# Mutating a minibinder against Anaerococcus CRP

The target is the cAMP-activated global transcriptional regulator CRP from Anaerococcus.

Target sequence: MNLRQIPIFKNLSEKDLKILEEKIKIEEKIYEKGSYIFNQGEIKEDLYFLIEGSILVAKFDANGKRSIIQTFNQKAIFGEVYAYLKEPYDFSAYVQKKSKLIVIKEFRKLINETMPKSFLINYIDLISKKCLVLSQKNQITNQFTLRQKIGNYLLIEENDGKIILDQTREELADFLATTRPSLSRELSNMADENIIKIKGREIYILDMDLLKNLL

Starting minibinder: MSREEFEKELRRLLRFVKKAYTLMFSIDDDDDGSNERPRAAIARLLSFFFAFLRRLRRRLRRR

Structure prediction before any mutation:
């Protein structure tokens, strides 16, 4: 099996990959339409990688009503949080059509016991990317004021109180679901209030506590 | 960073991610404003969490 097809192994050195190959418990598995990879309430120690197929992630309420959370229709890793925590799933994973997965068993043990440093960094990066997607969805679907959206973005992106903007004002406005004029006006207001200082593409957080209080 | 310390920090990190997912799953899609409190809680969790993740990643690389 080619481990490099799974993103968390893609950029590992040959040495690090051999260490993992000697310890990893891994299989390819085919799931038929209508089956469940896991049910709500189950504890699973497996990390899952969808190669092809379609997986519906859903939550059931106390009355049995299904709420669809998301669908995986292309290559995706899932279960990465619950496999490590070994806590009951808050949702189910239903197979919408015949699907081929790679299943990494005993994932917490693999993380805790065998780790080249590069693999641990890749796992942290996976978690970071998943959190970024969740943050973007939360900002788009909520009713936060523009100042709160800016404040949250700055707190996410800062490094020692400094943000280097890689985006134009228009691109950032699109990301925050606002207009360029409104974004520019609010940034100026925050600067006038001594919350931030703006120097070209650089933004400095002048008062971290004030910024955190926006949220 | 010791392996014991890494495991402790990782568990803390993942519990916050799980909590953020659980709150997000309670979001009503009807856009009636009833979702303001959970979304604010999610935003606060994730903002502190990204700072924590970035620090953890740096500490792993420097050793």
């Amino acid at each position: 099996m080619n481990l490099r097809q799974i993103p968390i192994f893609k950029n590992l050195s040959e040495k690090d990959l051999k260490i993992l190959e000697e310890k990893i418990k891994i299989e390819e598995k085919i799931y038929e339409k209508g089956s469940y990879i896991f049910n709500q309430g189950e504890i699973k120690e497996d990390l899952y990688f969808l190669i092809e197929g379609s997986i519906l992630v859903a939550k059931f309420d106390a009355n049995g009503k299904r709420s669809i959370i998301q669908t995986f229709n292309q290559k995706a890793i899932f279960g990465e949080v619950y496999a490590y925590l070994k806590e009951p799933y808050d949702f189910s994973a239903y197979v919408q059509k015949k699907s081929k997965l790679i299943v990494i068993k005993e994932f917490r043990k693999l993380i805790n016991e065998t780790m080249p440093k590069s693999f641990l960094i890749n796992y942290i990066d996976l978690i970071s990317k998943k959190c970024l997607v969740l943050s973007q969805k939360n900002q788009i679907t909520n009713q936060f004021t523009l100042r709160q959206k800016i404040g949250n973005y700055l707190l996410i992106e800062e490094n020692d109180g400094k943000i280097i903007l890689d985006q134009t004002r228009e691109e950032l406005a699109d990301f925050l679901a606002t207009t360029r004029p409104s974004l520019s006006r609010e940034l100026s207001n925050m600067a006038d209030e001594n919350i931030i200082k703006i120097k070209g593409r650089e933004i400095y957080i002048l008062d971290m506590d004030l910024l955190k209080n926006l949220l | 960073m010791s392996r014991e310390e890494f495991e402790k920090e990782l568990r803390r990190l993942l519990r916050f991610v799980k909590k953020a997912y659980t709150l997000m799953f309670s979001i009503d899609d009807d856009d009636d404003g009833s979702n303001e409190r959970p979304r604010a809680a999610i935003a606060r969790l994730l903002s502190f969490f990204f700072a924590f993740l970035r620090r953890l990643r740096r500490r792993l690389r420097r050793r």

Every structure and outcome here is a computed prediction, not a measurement.

## Step 1: L53G

Leu53, in the binder's second helix, rests against the target's Ile124 and Ser128. Reducing it to glycine leaves predicted stability about the same. Gly53 only grazes Ile124, so the leucine's packing seems dispensable. The starting sequence remains the working design.

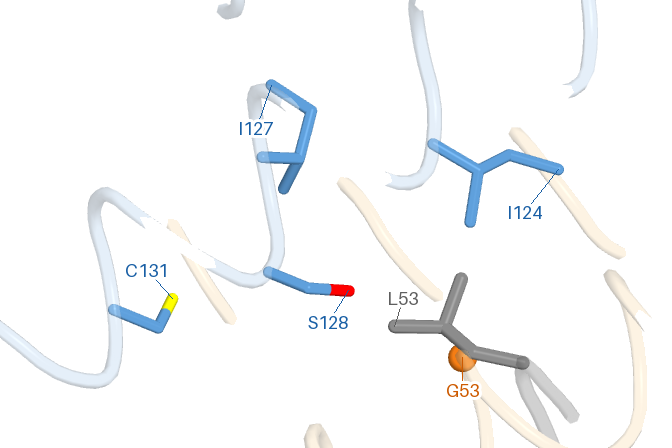
L53G near the target's Ile124 and Ser128, with the old side chain in gray, the new one in orange and target residues in blue. In every panel, a dashed line is a polar contact in that particular model; only those that persist from model to model count as bonds in the text.

## Step 2: F48Q

Phe48, also in the second helix, has no lasting contact with the target. Glutamine makes little predicted difference and is not kept. It finds no partner either, which probably explains the indifference in this pose.

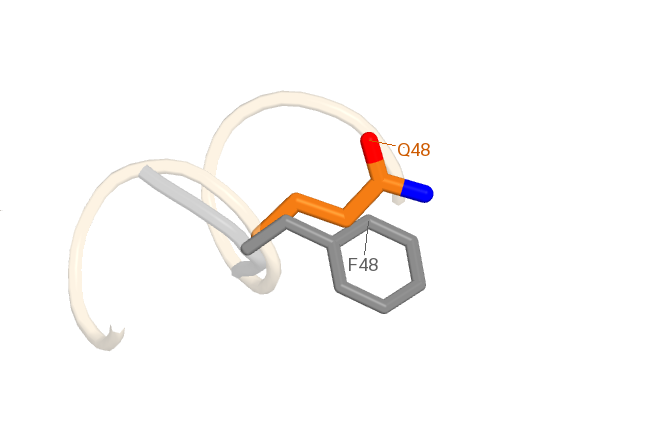
F48Q, with the old binder overlaid on the new pose and no target residue near enough to draw.

## Step 3: E7D and F25W

In the first helix, Glu7 touches the target's Asn112, and Phe25 lies against its Ile69 and Phe91. The pair is predicted to be roughly neutral and is set aside. Asp7 trades Asn112 for a hydrogen bond to the target's Tyr84 and a salt bridge with its Arg108. Trp25 keeps the same partners, suggesting room for either ring.

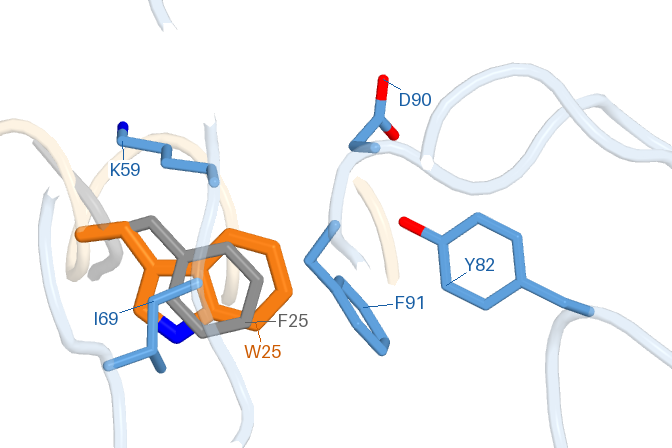
F25W among the target's Ile69, Tyr82 and Phe91.

## Step 4: Y21K and R62A

The binder's Tyr21 packs against the target's Leu134, while Arg62, in the tail, just brushes its Lys117. These mutations are predicted to destabilize the complex severely and are dropped. No reliable pose emerges. Replacing a ring with a charge beside a leucine is a plausible cause, but neither mutation is tested alone.

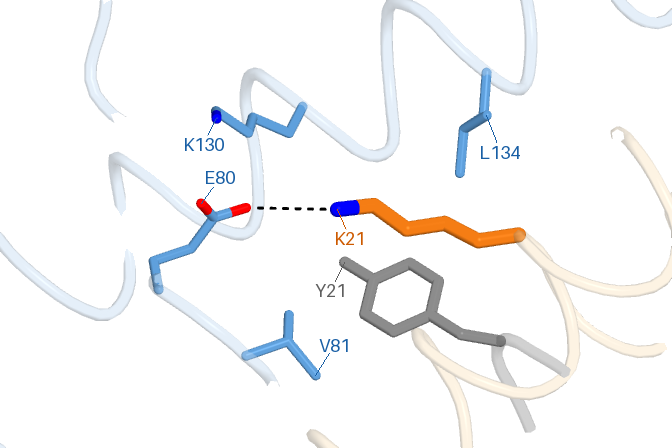
Y21K near the target's Glu80, Val81, Lys130 and Leu134.

## Step 5: M24L, R39H and R54Y

Met24, in the first helix, contacts the target's Leu134, Lys137 and Asn138. In the second, Arg39 hydrogen-bonds to the target's Asn138 and Thr141, and Arg54 skims its Leu155, Ile156 and Glu158. A large predicted destabilization rules out the trio. The pose is too uncertain to read, though histidine may be too short to reproduce Arg39's bonds.

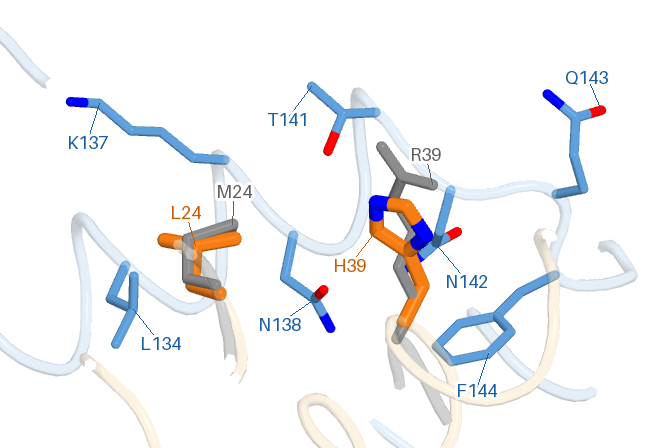
R39H and M24L overlaid on the earlier pose, near the target's Leu134, Asn138 and Thr141.

## Step 6: F6L, I42S and F50M

The binder's Phe6 sits against the target's Ile111 and Leu120, Ile42 against Asn138, and Phe50 against Cys131, Leu132, Ser135 and Ile156. The combination is predicted to destabilize the complex and is discarded. In a shifted pose, Leu6 touches the target's Met115 and Leu120, Ser42 loses contact, and Met50 retains only Cys131. Thinner hydrophobic packing is the likely cost, though no single mutation can be blamed.

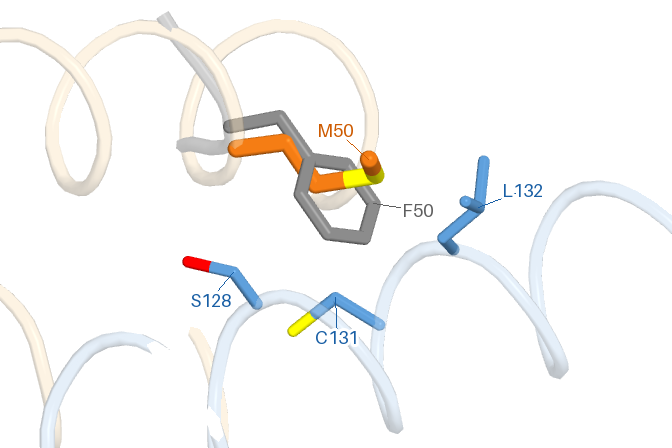
F50M by the target's Ser128, Cys131 and Leu132, with the old binder overlaid on the new pose.

## Step 7: M24L

Here only Met24, which spans the target's Leu134, Lys137 and Asn138, is replaced. Leucine is predicted to destabilize the complex, so methionine stays. The pose moves and Leu24 reaches only Leu134, suggesting that a long, flexible chain fits better than a branched one. This mutation may account for part of the loss in step 5.

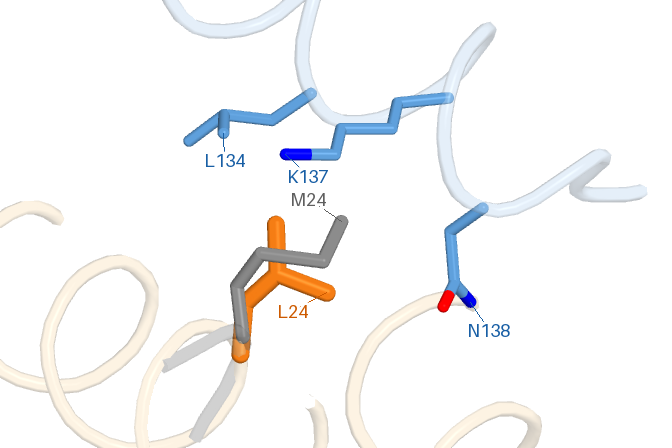
M24L by the target's Leu134, Lys137 and Asn138, with the old binder overlaid on the new pose.

## Step 8: R44I

Arg44, in the second helix, makes only glancing contact with the target's Leu215. Isoleucine is predicted to stabilize the complex, and this becomes the working design. Ile44 packs against the target's Phe144 and Asn152, where a compact hydrophobic group probably fits better than a charge.

The binder also shifts. Its Lys8 forms a salt bridge with the target's Asp166, and its Arg12 with Glu157 and Asp166, so the benefit may extend beyond the mutated site.

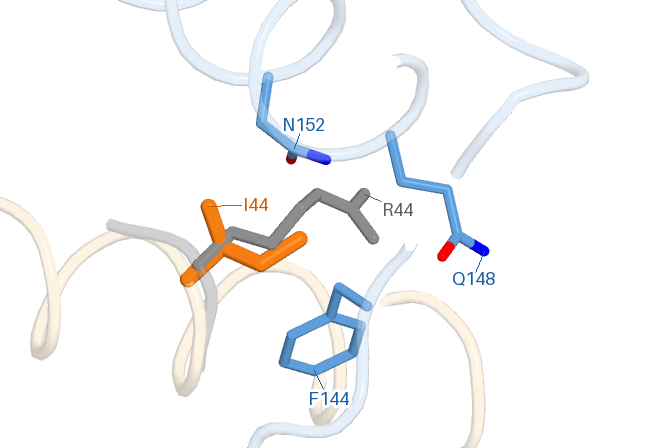
R44I by the target's Phe144, Gln148 and Asn152, with the old binder overlaid on the new pose.

## Step 9: A20G

Ala20, in the first helix, lightly touches the target's Leu134. The prediction for glycine is a destabilized complex, so it is rejected. Gly20 makes the same faint contact, leaving the interface no obvious explanation. Glycine's tendency to loosen helices may be responsible.

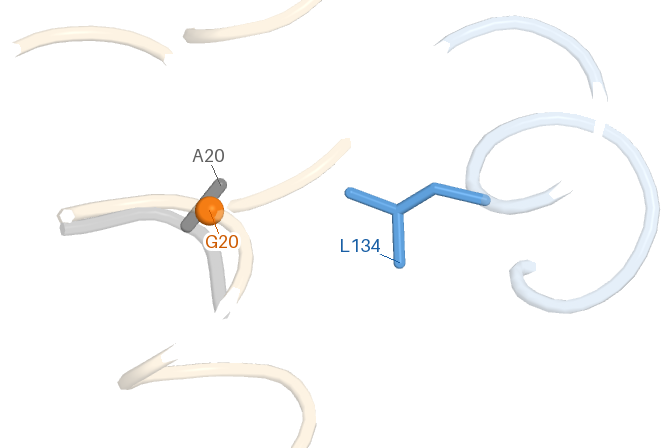
A20G beside the target's Leu134.

## Step 10: A43Y and L60W

In the second helix, Ala43 meets the target's Phe144, and Leu60 makes a backbone hydrogen bond to its Lys117. Predicted stability hardly moves, and the working design stands. Tyr43 contacts the target's Ile140 as well as Phe144, and Trp60 lies on its Leu120. The binder's Leu56 comes off the target's Ile124, perhaps offsetting the added packing.

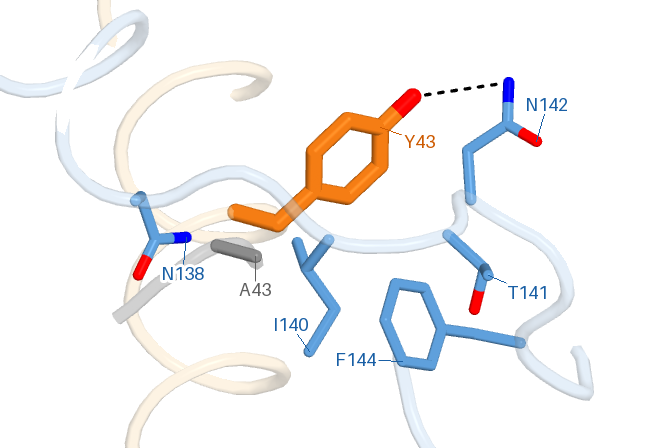
A43Y near the target's Ile140, Thr141 and Phe144.

## Step 11: E7D, F48Q and R57V

The binder's Glu7 touches the target's Asn112, and Arg57 forms a salt bridge with its Asp125. Phe48 now nestles among the target's Lys149, Asn152, Tyr153, Ile156, Phe175 and Leu176. Together the mutations are predicted to destabilize the complex and are not adopted.

Asp7 again binds the target's Tyr84 and Arg108, Val57 gives up the salt bridge, and Gln48 keeps only Lys149 and Leu176. Losing the ring is a likely contributor, though it is not isolated here. F48Q was neutral in step 2, but that was before the pose shifted and gave Phe48 partners.

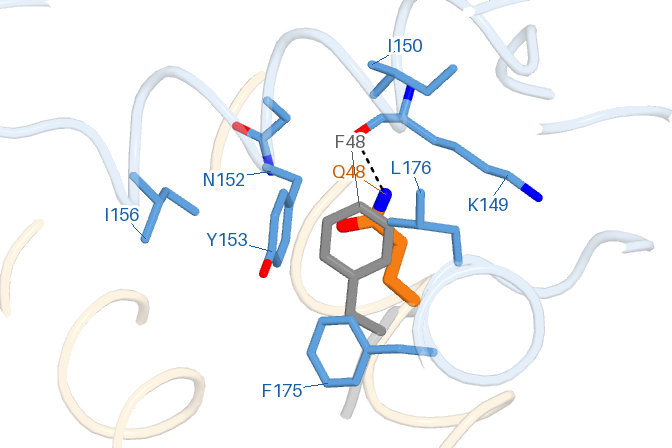
F48Q among the target's Lys149, Tyr153, Phe175 and Leu176.

## Step 12: R15Q

Arg15, in the first helix, leans on the target's Leu85 and forms a salt bridge with its Glu87. Glutamine has no clear predicted effect and is left behind. It keeps the Leu85 contact and hydrogen-bonds to Glu87, so a neutral polar group appears sufficient.

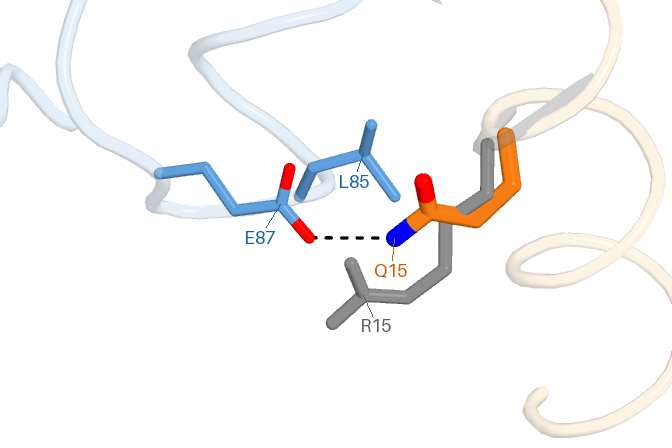
R15Q beside the target's Leu85 and Glu87.

## Step 13: A51R and L60I

The binder's Ala51 touches the target's Phe175, and the backbone of Leu60 bonds to its Lys117. This pair is predicted to stabilize the complex, and both enter the working design. Arg51 forms a salt bridge with the target's Asp174, hydrogen-bonds to the backbone of Asp174 and Phe175, and contacts Ala177. Ile60 packs against the target's Lys117 and Ile121. Arginine's reach is an appealing explanation, but either mutation could contribute.

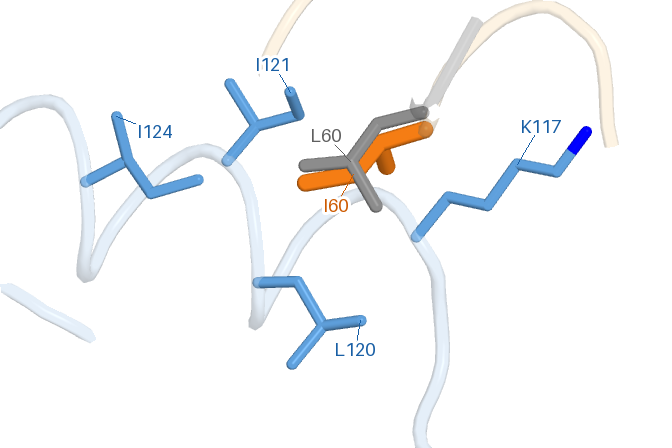
L60I near the target's Lys117, Leu120 and Ile121.

## Step 14: F49Y, F52L and L56F

Along the second helix, Phe49 lies against the target's Ile127, Ser128 and Cys131, Phe52 against Phe175, and Leu56 against Ile124. The set is predicted to stabilize the complex and is carried forward. Tyr49 preserves the ring's packing and adds a hydrogen bond to Ser128, while Leu52 largely withdraws from Phe175 and Phe56 stays on Ile124. The new hydroxyl may help, although its share cannot be separated.

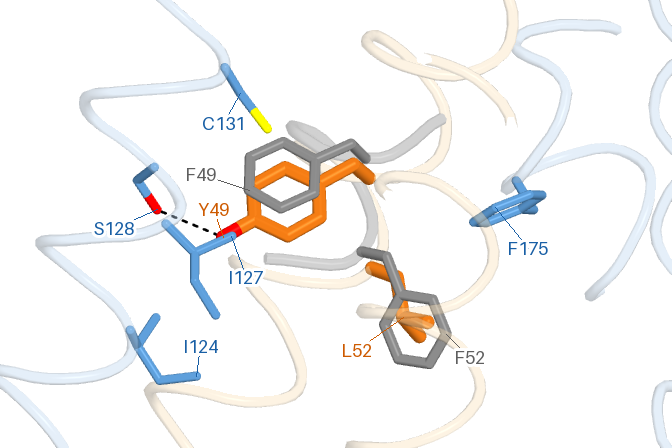
F49Y and F52L near the target's Ile127, Ser128, Cys131 and Phe175.

## Step 15: D29L and R57V

Asp29, in the binder's connecting loop, has no stable partner, while Arg57 pairs with the target's Asp125. The predicted result is essentially level, and neither mutation is kept. Leu29 reaches the target's Ser67, and Val57 merely grazes its Ile124. The salt bridge seems expendable, unless the new loop contact compensates.

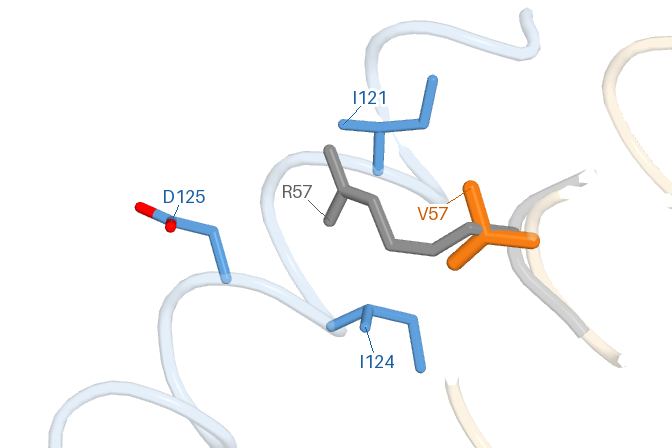
R57V near the target's Ile121, Ile124 and Asp125.

## Step 16: R11M

Arg11, in the first helix, contacts the target's Leu85 and forms a salt bridge with its Glu87. With methionine the complex is predicted to be about as stable, so arginine remains. Met11 packs against the target's Tyr84, Leu85 and Arg108, apparently an even exchange for the charge pair.

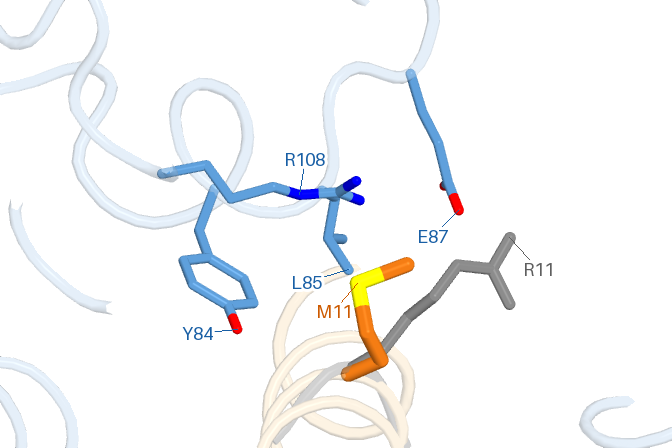
R11M among the target's Tyr84, Leu85, Glu87 and Arg108.

## Step 17: A20M

The binder's Ala20 sits just within reach of the target's Leu134. Methionine leaves predicted stability much as it was and is passed over. It only brushes the target's Cys131 and Leu134. Alanine and methionine both favor helices, which fits the idea that glycine's flexibility was the problem in step 9.

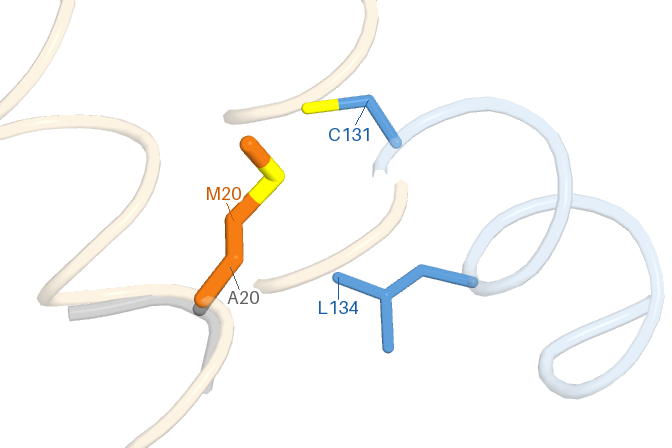
A20M near the target's Cys131 and Leu134.

## Step 18: F50I, L53F and R55N

In the second helix, Phe50 packs against the target's Cys131 and Leu132, Leu53 meets Ile124, and Arg55 skims Gln167. These mutations are predicted to destabilize the complex and are dropped. Phe53 contacts the target's Ile124 and Ser128, but Ile50 and Asn55 lose touch. As in step 6, a setback accompanies the removal of Phe50, suggesting that its ring matters without proving it.

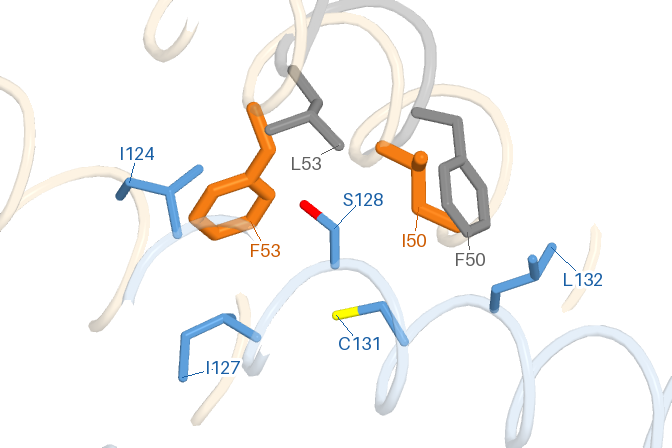
L53F and F50I near the target's Ile124, Ser128, Cys131 and Leu132.

## The final design

The best design is the one from step 14, carrying R44I, F49Y, A51R, F52L, L56F and L60I. Its modelled interface is confident, and its complex is predicted to be far more stable than the starting one.

Final sequence: MSREEFEKELRRLLRFVKKAYTLMFSIDDDDDGSNERPRAAIAILLSFYFRLLRRFRRRIRRR

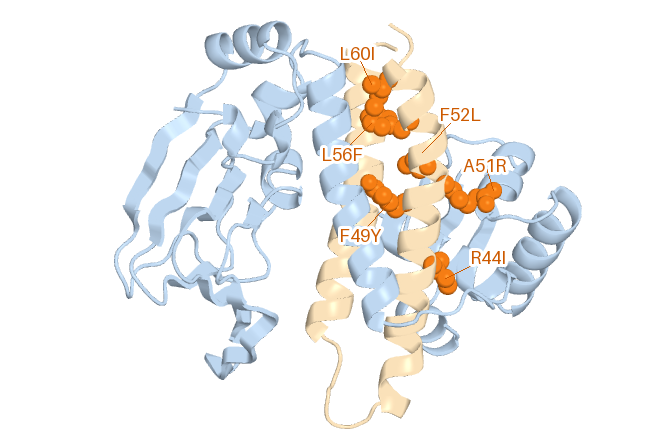
The final complex, with the target in pale blue, the binder in pale orange and mutated side chains as orange spheres.

## What this target wants

The predictions favor broad hydrophobic coverage of the target's helix from Leu120 to Asn138. The binder supplies it with Phe6, Leu10, Leu14, Val17, Tyr21 and Met24 from one helix, and Leu46, Tyr49 and Phe50 from the other. Single mutations support methionine over leucine at position 24, and isoleucine over arginine at 44, beside the target's Phe144. Combined mutations suggest, less firmly, keeping aromatic rings at 21, 48 and 50.

Polar groups appear useful where they reach a specific partner, as the binder's Tyr49 does with the target's Ser128, and Arg51 with the region around Asp174. Both arrived alongside other mutations. The salt bridges at binder positions 11 and 15 look replaceable, and extra bulk at 20, 25 or 43 brings no evident gain.

The predictions argue against glycine at position 20, although it is tolerated at 53, and against stripping several packing side chains at once. They also favor rechecking contacts whenever the pose moves, since an idle residue like Phe48 can end up deep in the interface.